# Side-chain swaps in a minibinder against an outer membrane beta-barrel protein

The target was an outer membrane beta-barrel protein from *Adhaeribacter soli*.

Target sequence: MKKVFSLLLLMAVISARATAQDYANPDYVKSDYRNNLQPASTFYLGFGGGINHYLGLIGPSVEFQLAEKITVFGGAGLGSWGSKLSFGARYYANYPGKWAFGLGYSVSSGLDHIEFDMPEGYVQNHSSTVKVPFKLKSASTVNLSALRFWTLGKARKNRFNVELGYAVSVAEDRYVIKDSNYELMPAGRYFMNVLQPGGVTLGLGFSFGMN

Starting binder sequence: DDDERRRERIAAIFERYRDDNSDYFEVLVEALRVYFDSPDSSKSFAEYFDVVMDYFVRAVALDVDDDDDDDLALLLLSLFRAYFRVVFDLLDRA

Here is the predicted structure of the unmutated complex.
């Protein structure tokens, strides 16, 4: 399992690199790029993750420039609510500048079966830790974000970023306790509400200019 | 012994980046390939990835100029490494 997941992640990165090389250099880099602080790349491949982040806890991303200050991006990752798939657009104040603002959409797959160890006080009539079986339903969010980038390297092809935002739940998504003998206390319900997609987002990422 | 040899291989890959103007992406992928090509699995992916990320973050930190917010960038790079160590430890347990 662990090696298979790591291998799949590596293969996805390698495959995206090969695809990016096929699209390299649609915009010829001119001799004056250093004087105008021009974008180093129009296509970025990256990885990152965070809390409520559009890449989940960890995942790969892509970003394509569509206009002078506008990009589209997408990504996939793994998180507390299953796999996450996301896409959206970003506006850059000064592309590839320090600041960008994004609007996106994410779908978390959920999980058909997962057990959480619920400590004392989380489950009705239980005074010790118990395993509670859950089904996590699919959940979607609309994501608002602000990103701060640091452009790195001599060719200015690489970026490190921090991202802060808010994910608005599109529908009420919930979990189902798969054993009717368990009922959550308020602390247990709060724990599950925190795990659900939605709320403040915080993430870190690194992206590589491919052209 | 194998751990030390792998660390030396990883370090050599990252030093070549600084000498050969290699792309950060290609360097990182090459370092990760060392793990998948090794028949010896005495170290978990999380432990290996932490070493790779240590060298990656140190290399990237040298490219953070004395521009605006350099101290913040360096702090966040440290958090970036630590964050993924935690994430991969969690994934190893799953």
């Amino acid at each position: 399992m662990k090696k298979v997941f790591s291998l799949l992640l590596l293969m996805a990165v390698i495959s995206a690199r090969a695809t990016a090389q096929d699209y390299a250099n649609p915009d010829y880099v001119k001799s004056d790029y250093r004087n105008n602080l021009q974008p180093a790349s129009t296509f970025y491949l990256g990885f990152g993750g965070g809390i409520n982040h559009y890449l989940g806890l960890i995942g790969p991303s892509v970003e394509f420039q569509l206009a002078e200050k506008i990009t589209v991006f997408g990504g996939a990752g793994l998180g507390s609510w299953g796999s996450k798939l996301s896409f959206g657009a970003r506006y850059y104040a000064n592309y590839p500048g320090k600041w960008a603002f994004g609007l996106g959409y994410s779908v978390s797959s959920g999980l058909d079966h997962i057990e959480f160890d619920m400590p004392e006080g989380y489950v009705q009539n239980h005074s010790s830790t118990v395993k509670v079986p859950f089904k996590l339903k699919s959940a979607s969010t609309v994501n608002l974000s602000a990103l701060r980038f640091w452009t790195l390297g001599k060719a200015r092809k690489n970026r490190f970023n921090v991202e802060l935002g808010y994910a608005v739940s599109v529908a009420e998504d919930r979990y189902v306790i798969k054993d009717s003998n368990y009922e959550l206390m308020p602390a247990g319900r709060y724990f599950m509400n925190v795990l659900q997609p939605g709320g403040v987002t915080l993430g870190l990422g690194f992206s590589f200019g491919m052209n | 012994d194998d751990d030390e040899r792998r660390r030396e291989r990883i370090a050599a890959i990252f030093e070549r980046y600084r000498d050969d103007n290699s792309d950060y992406f290609e360097v990182l992928v090459e370092a990760l390939r060392v793990y998948f090509d090794s028949p010896d699995s005495s170290k978990s992916f999380a432990e290996y990835f932490d070493v790779v990320m240590d060298y990656f973050v140190r290399a990237v930190a040298l490219d953070v100029d004395d521009d605006d917010d350099d101290d913040l960038a360096l702090l966040l790079l440290s958090l970036f490494r630590a964050y993924f160590r935690v994430v991969f430890d969690l994934l190893d347990r799953a």

All structures and binding outcomes described here were computed predictions, not measurements.

## Round 1: V29S/F56M/L77M

Carrying V29S/F56M/L77M, the design was predicted to bind more weakly than its parent, the starting binder. Val29 had rested against the target's helical Leu10 and Ile14, whereas serine made no lasting contact. Binder Met56 lost target Phe208, while Met77 added target Phe206. The lost nonpolar contacts probably outweighed the gains.

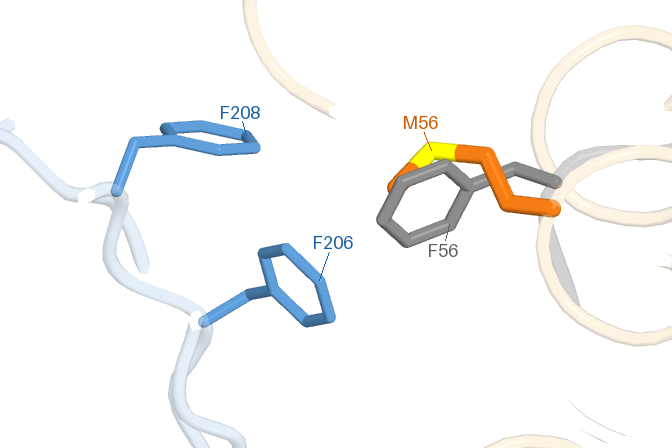
F56M near target Phe206 and Phe208, with the old binder laid onto the new pose (old side chain gray, new orange, target residues blue). Each close-up shows one of several predicted models, with close polar atoms joined by dashes; the text follows the consensus of the predictions, so the two can differ.

## Round 2: D23N/Y24N/V29R

The predicted change in binding for D23N/Y24N/V29R was a large decrease. In the parent, Asp23 formed a salt bridge with target Arg17, and Tyr24 lay against target Asn158 and Phe208. The variant could not be placed reliably. Removing an acid and a ring while putting a charge beside target Leu10 plausibly cost too much.

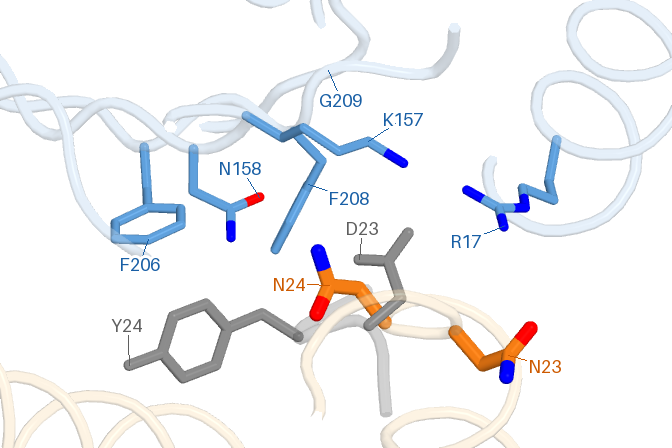
Y24N/D23N laid onto the parent's pose, near target Arg17, Asn158 and Phe208.

## Round 3: N21Q/F25Y/L79M

N21Q/F25Y/L79M yielded a binder modelled as roughly equivalent to the parent, which was retained. Binder Tyr25 kept the phenylalanine's target partners (Val13, Arg17, Leu45, Phe208 and Met210) and added a hydrogen bond to the Val13 backbone, with no evident net benefit. Binder positions 21 and 79 had little contact before or after.

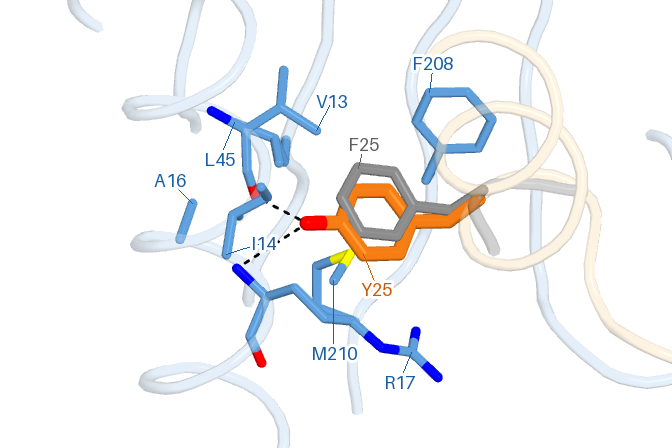
F25Y among target Val13, Arg17, Leu45, Phe208 and Met210.

## Round 4: D23N/L32M/L91K

Following D23N/L32M/L91K, the modelled complex was much less stable. Neutral Asn23 could not keep the salt bridge to target Arg17, and binder Glu26 lost its bridge too. Neither Met32 nor Lys91 engaged the target. Leaving the arginine without its acidic partners was a likely cause, although no swap was tested alone.

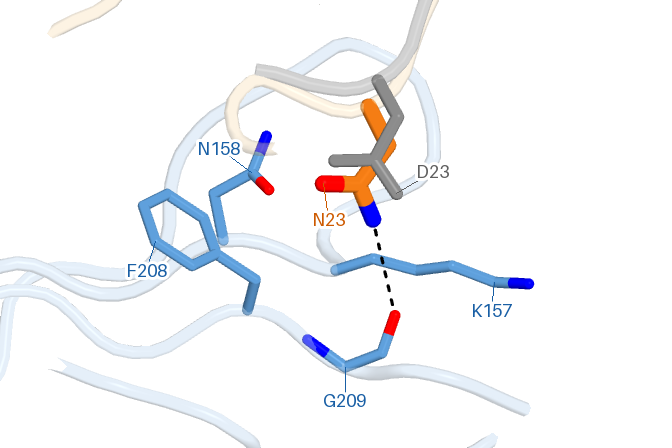
D23N near target Asn158 and Gly209, with the old binder laid onto the new pose.

## Round 5: F36I/A73L/L77M

According to the prediction, the F36I/A73L/L77M variant bound better, and it became the parent. Binder Ala73 had reached only target Trp150, but leucine also reached Leu152 and Phe160. Met77 spanned target Phe160 and Phe206, while Ile36 kept target Ser6 and Leu10 and released Leu7. Fuller coverage of the nonpolar strands probably helped, though the credit belonged to the combination.

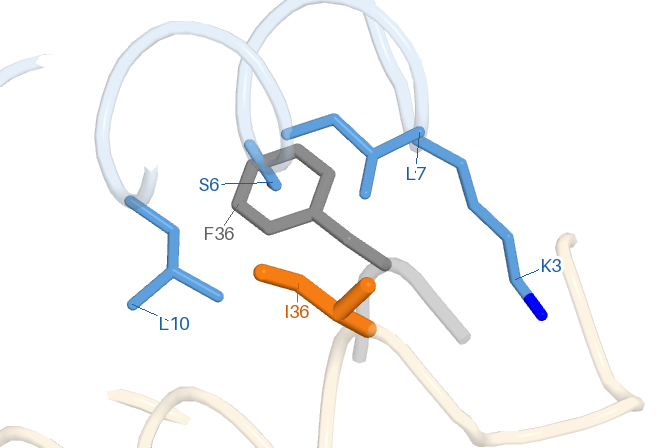
F36I beside target Lys3, Ser6, Leu7 and Leu10.

## Round 6: L28F/P39G/F56I

With L28F/P39G/F56I, the design was expected to bind about as well as the parent, and the swaps were not kept. Binder position 28 still met target Phe208, position 56 still met Phe206, and position 39 still grazed Lys3. These two target rings apparently accepted either aliphatic or aromatic partners.

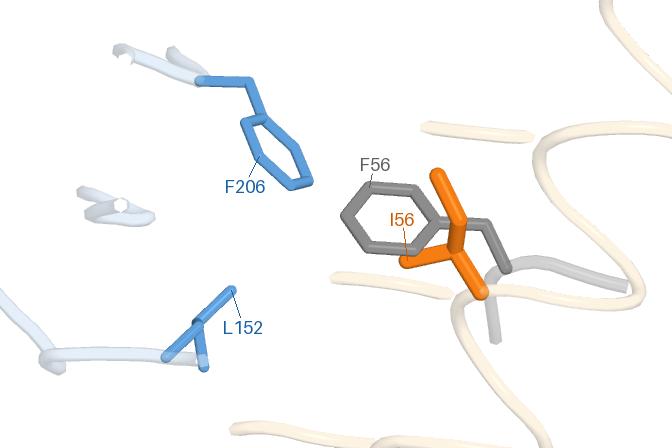
F56I beside target Leu152 and Phe206.

## Round 7: S22G/Y24P/V52F

For S22G/Y24P/V52F, computed binding fell sharply. Binder Tyr24 had covered target Leu152 and Gly153, and its backbone had hydrogen-bonded to Asn158. Proline, which lacks both an aromatic ring and a backbone NH, kept none of this, and the pose shifted. Gly22 and Phe52 only brushed the target, making Y24P the main suspect.

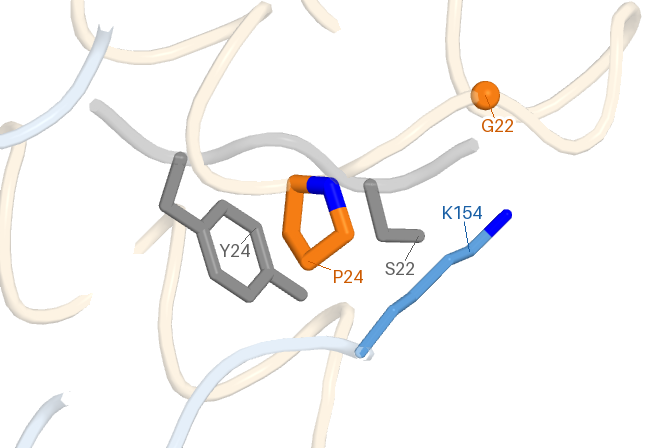
Y24P/S22G near target Lys154, with the old binder laid onto the new pose.

## Round 8: S22G/K43S/L79F

S22G/K43S/L79F, applied to the parent, gave looser predicted binding. The binder's Gly22 backbone bonded to target Asn158, Phe79 settled against target Leu204, and position 43 stayed unengaged. However, binder Tyr24 lost its bond to Asn158, Leu73 left target Leu152, and Phe84 left target Phe47. The new contacts seemed to come at the expense of established ones.

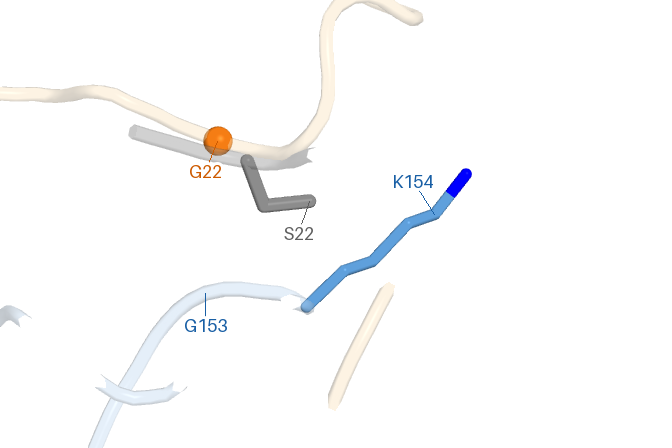
S22G beside target Gly153 and Lys154.

## Round 9: L32H/S38G/F84M

After L32H/S38G/F84M, the complex was predicted to be far less stable. Binder His32 traded target Leu10 for Ser6, and Gly38 lost a backbone hydrogen bond to target Lys3. Met84 kept target Phe47 and Ile58 but no longer covered Gly48. Glycine leaves a hollow on a strand, which a flat ring may fill better, though any of these losses could have mattered.

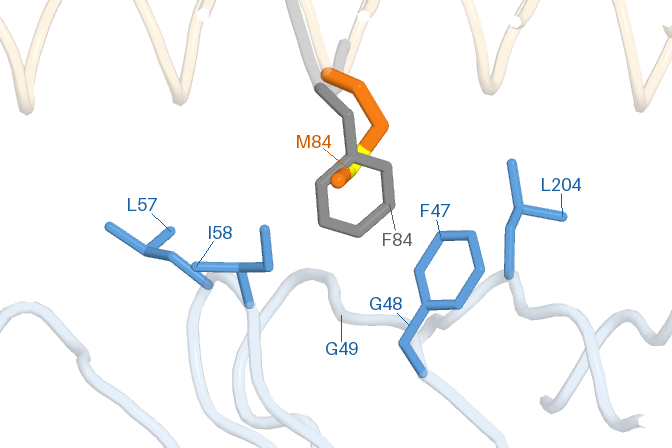
F84M beside target Phe47, Gly48 and Ile58.

## Round 10: F25Y/D63S/L73W

In the prediction, the F25Y/D63S/L73W variant bound far worse than the parent. No dependable pose emerged, so its contacts were unknown. Because F25Y had been tolerated in round 3 and binder Asp63 made no persistent contact, suspicion fell on Trp73, perhaps too bulky for the space among target Trp150, Leu152 and Phe160.

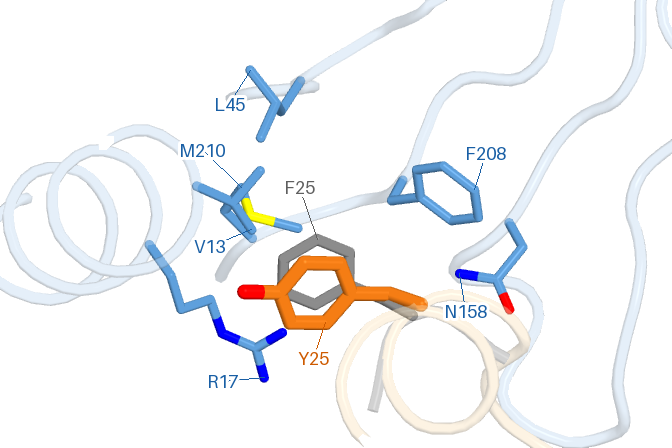
F25Y laid onto the parent's pose, near target Val13, Arg17 and Phe208.

## Round 11: F25L/S44H/L76F

Carrying F25L/S44H/L76F, the design was modelled as a weaker binder. Its Leu25 gave up target Leu45, His44 made no lasting contact, and Phe76 met the same target residues as the leucine had: Trp150, Phe160 and Val162. Farther away, binder Phe88 and Leu91 lost target Phe47 and Ile58, respectively. The contacts did not single out a cause.

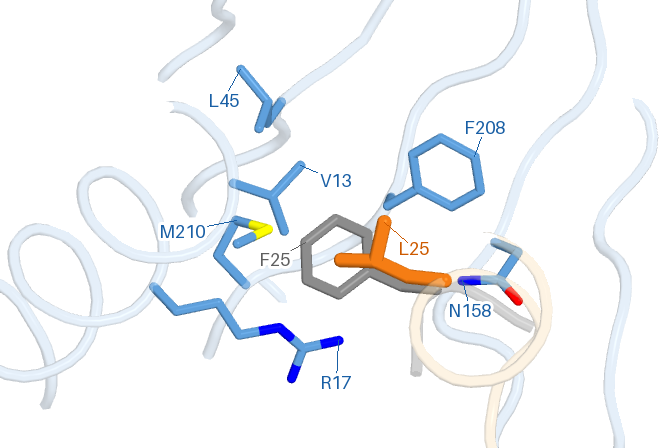
F25L among target Val13, Arg17, Leu45, Phe208 and Met210.

## Round 12: N21H/Y24Q/L91M

The computed effect of N21H/Y24Q/L91M was a large drop in binding. Binder Gln24 still touched target Leu152 and hydrogen-bonded to Asn158, but left Gly153. His21 leaned on target Lys154, Met91 loosened from target Ile58, and binder Asp69 lost its salt bridge to target Arg148. As in rounds 2 and 7, a steep decline accompanied the removal of Tyr24, suggesting that its ring mattered.

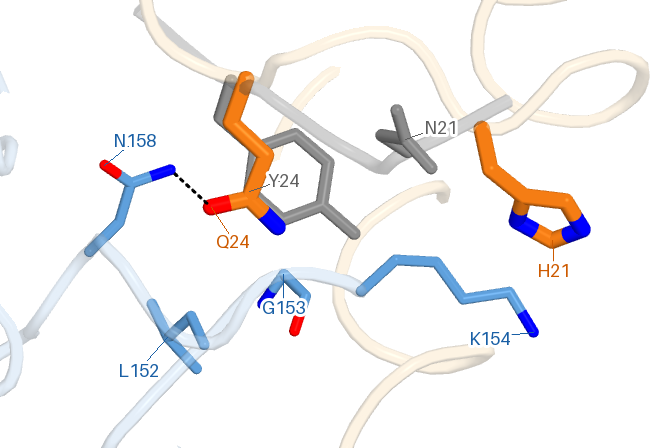
Y24Q/N21H beside target Leu152, Gly153, Lys154 and Asn158.

## Round 13: R18N/D19H/F84Y

R18N/D19H/F84Y yielded a binder predicted to hold the target more loosely. Its positions 18 and 19 lost glancing contacts with target Lys154. Tyr84 hydrogen-bonded to the backbones of target Gly48 and Gly49, but both it and binder Phe88 came off target Phe47. The polar bonds apparently did not repay the packing lost here and elsewhere.

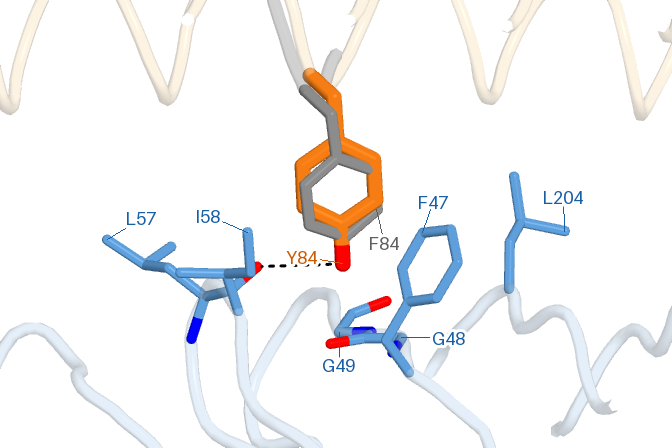
F84Y beside target Phe47, Gly48, Gly49 and Ile58.

## Round 14: I36Q/F56I/Y83F

Following I36Q/F56I/Y83F, the computed complex was less stable. The binder's polar Gln36 let go of target Ser6 and Leu10, and Ile56 only skimmed target Phe206. Lacking a hydroxyl, Phe83 lost the hydrogen bonds to the backbones of target Gly50 and Leu57. Since F56I had been tolerated in round 6, the other swaps were likelier causes.

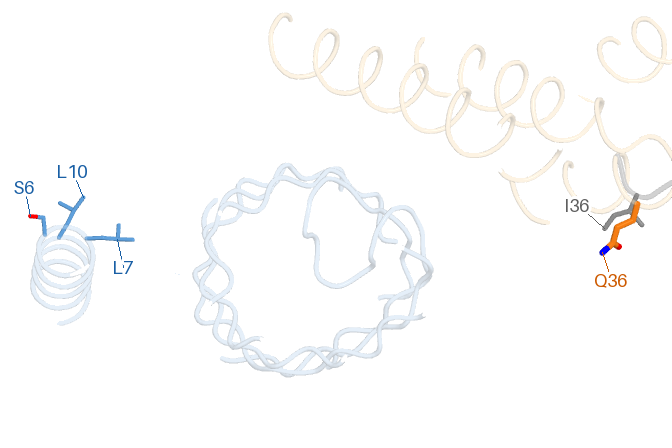
I36Q beside target Ser6, Leu7 and Leu10.

## Round 15: S22N/F80R/Y83F

The S22N/F80R/Y83F variant was predicted to bind much worse, and it had no trustworthy pose. Binder Phe80 had nestled among target Phe47, Phe160, Leu204, Gly205 and Phe206. Burying a charged arginine in that oily patch would probably be costly, and removing the binder's Tyr83 hydroxyl may have added to the penalty.

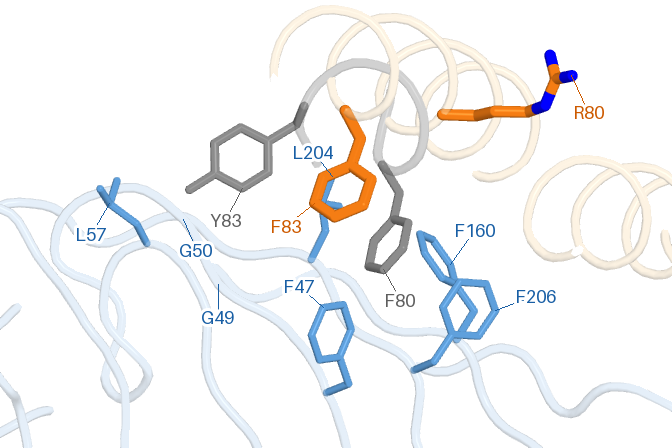
Y83F/F80R laid onto the parent's pose, near target Phe47, Gly50, Leu57, Phe160 and Phe206.

## Round 16: E26D/L73F/A94V

With E26D/L73F/A94V, expected binding was about unchanged, so the parent stayed. Binder Asp26 preserved the salt bridge to target Arg17, Phe73 kept target Trp150, Leu152 and Phe160, and Val94 did not engage. Contacts elsewhere were both gained and lost. Phenylalanine thus seemed an acceptable substitute for leucine at position 73.

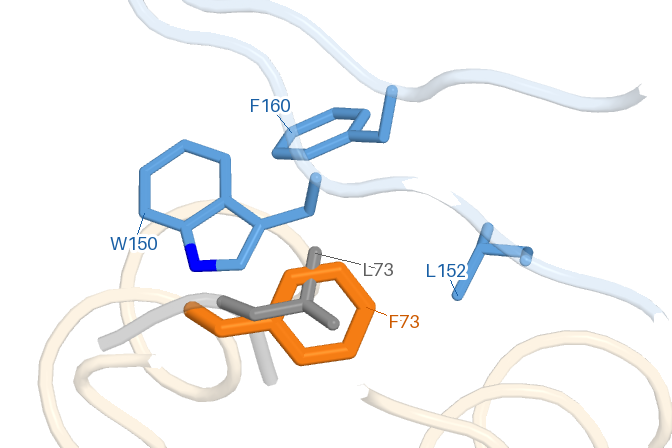
L73F beside target Trp150, Leu152 and Phe160.

## Round 17: D23T/D40G/F80M

For D23T/D40G/F80M, predicted binding decreased. Binder Met80 retained all the phenylalanine's partners, and position 40 had no lasting contact either way. Thr23, however, lost the salt bridge to target Arg17, and binder Phe25 and Glu26 also parted from that arginine. The resemblance to round 4 pointed to Asp23, without excluding a cost from methionine.

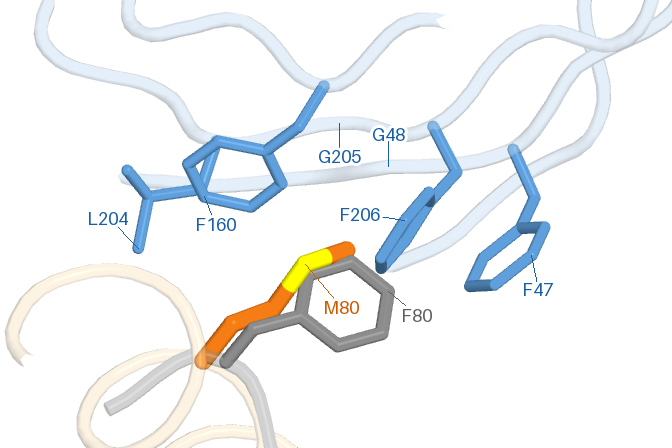
F80M among target Phe47, Phe160, Leu204, Gly205 and Phe206.

## Round 18: F25L/E26D/K43E

F25L/E26D/K43E, applied to the parent, yielded tighter predicted binding and was kept. Binder Leu25 lost only target Leu45, Asp26 held the bridge to target Arg17, and Glu43 made no steady contact. Along the target helix, binder Leu32 gained Ser6, Arg33 gained Leu10, and the Tyr35 backbone bonded to Lys3.

The shorter side chains together may have let the helices settle closer, or the charge reversal may have suited the target's basic N-terminus. No swap earned sole credit, since F25L had appeared in a losing variant and E26D in a neutral one.

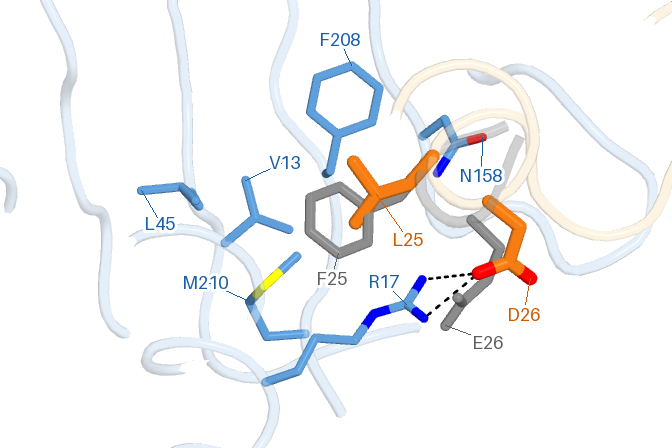
F25L/E26D beside target Val13, Arg17, Leu45, Phe208 and Met210.

## The resulting design

The best design came from round 18 and carried F25L/E26D/F36I/K43E/A73L/L77M. It was predicted to bind far better than the starting binder, with a confidently modelled interface.

Final binder sequence: DDDERRRERIAAIFERYRDDNSDYLDVLVEALRVYIDSPDSSESFAEYFDVVMDYFVRAVALDVDDDDDDDLLLLLMSLFRAYFRVVFDLLDRA

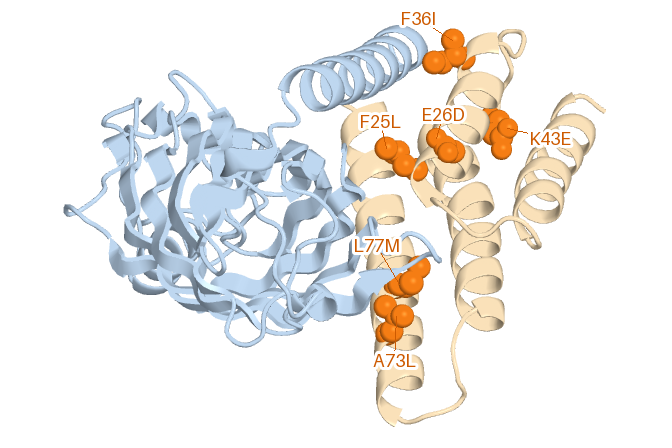
The whole final complex, with the target pale blue, the binder pale orange and side chains that differ from the start as orange spheres.

## What the predictions favored

Because swaps came in groups, preferences at single positions remained inferences. Against the target's strands, the predictions favored a broad hydrophobic face on the binder's fourth helix: leucine or phenylalanine at 73, Leu76, Met77, Phe80 and Phe84. Binder Tyr83 added hydrogen bonds to the target backbone, and Asp69, never swapped, paired with target Arg148.

Around target Arg17, they favored binder Asp23 and an acid at 26, with Tyr24 lying against target Leu152 and Gly153. Binder position 25 accepted leucine or an aromatic ring, depending on the accompanying swaps, while nonpolar side chains at 29, 32 and 36 suited the target helix.

The binder changes to avoid, judging by the predictions, were replacing Tyr24 with a polar amide or proline, neutralizing Asp23, making 29, 32 or 36 polar, putting tryptophan at 73 or arginine at 80, removing the Tyr83 hydroxyl, and exchanging Phe84 for methionine or tyrosine.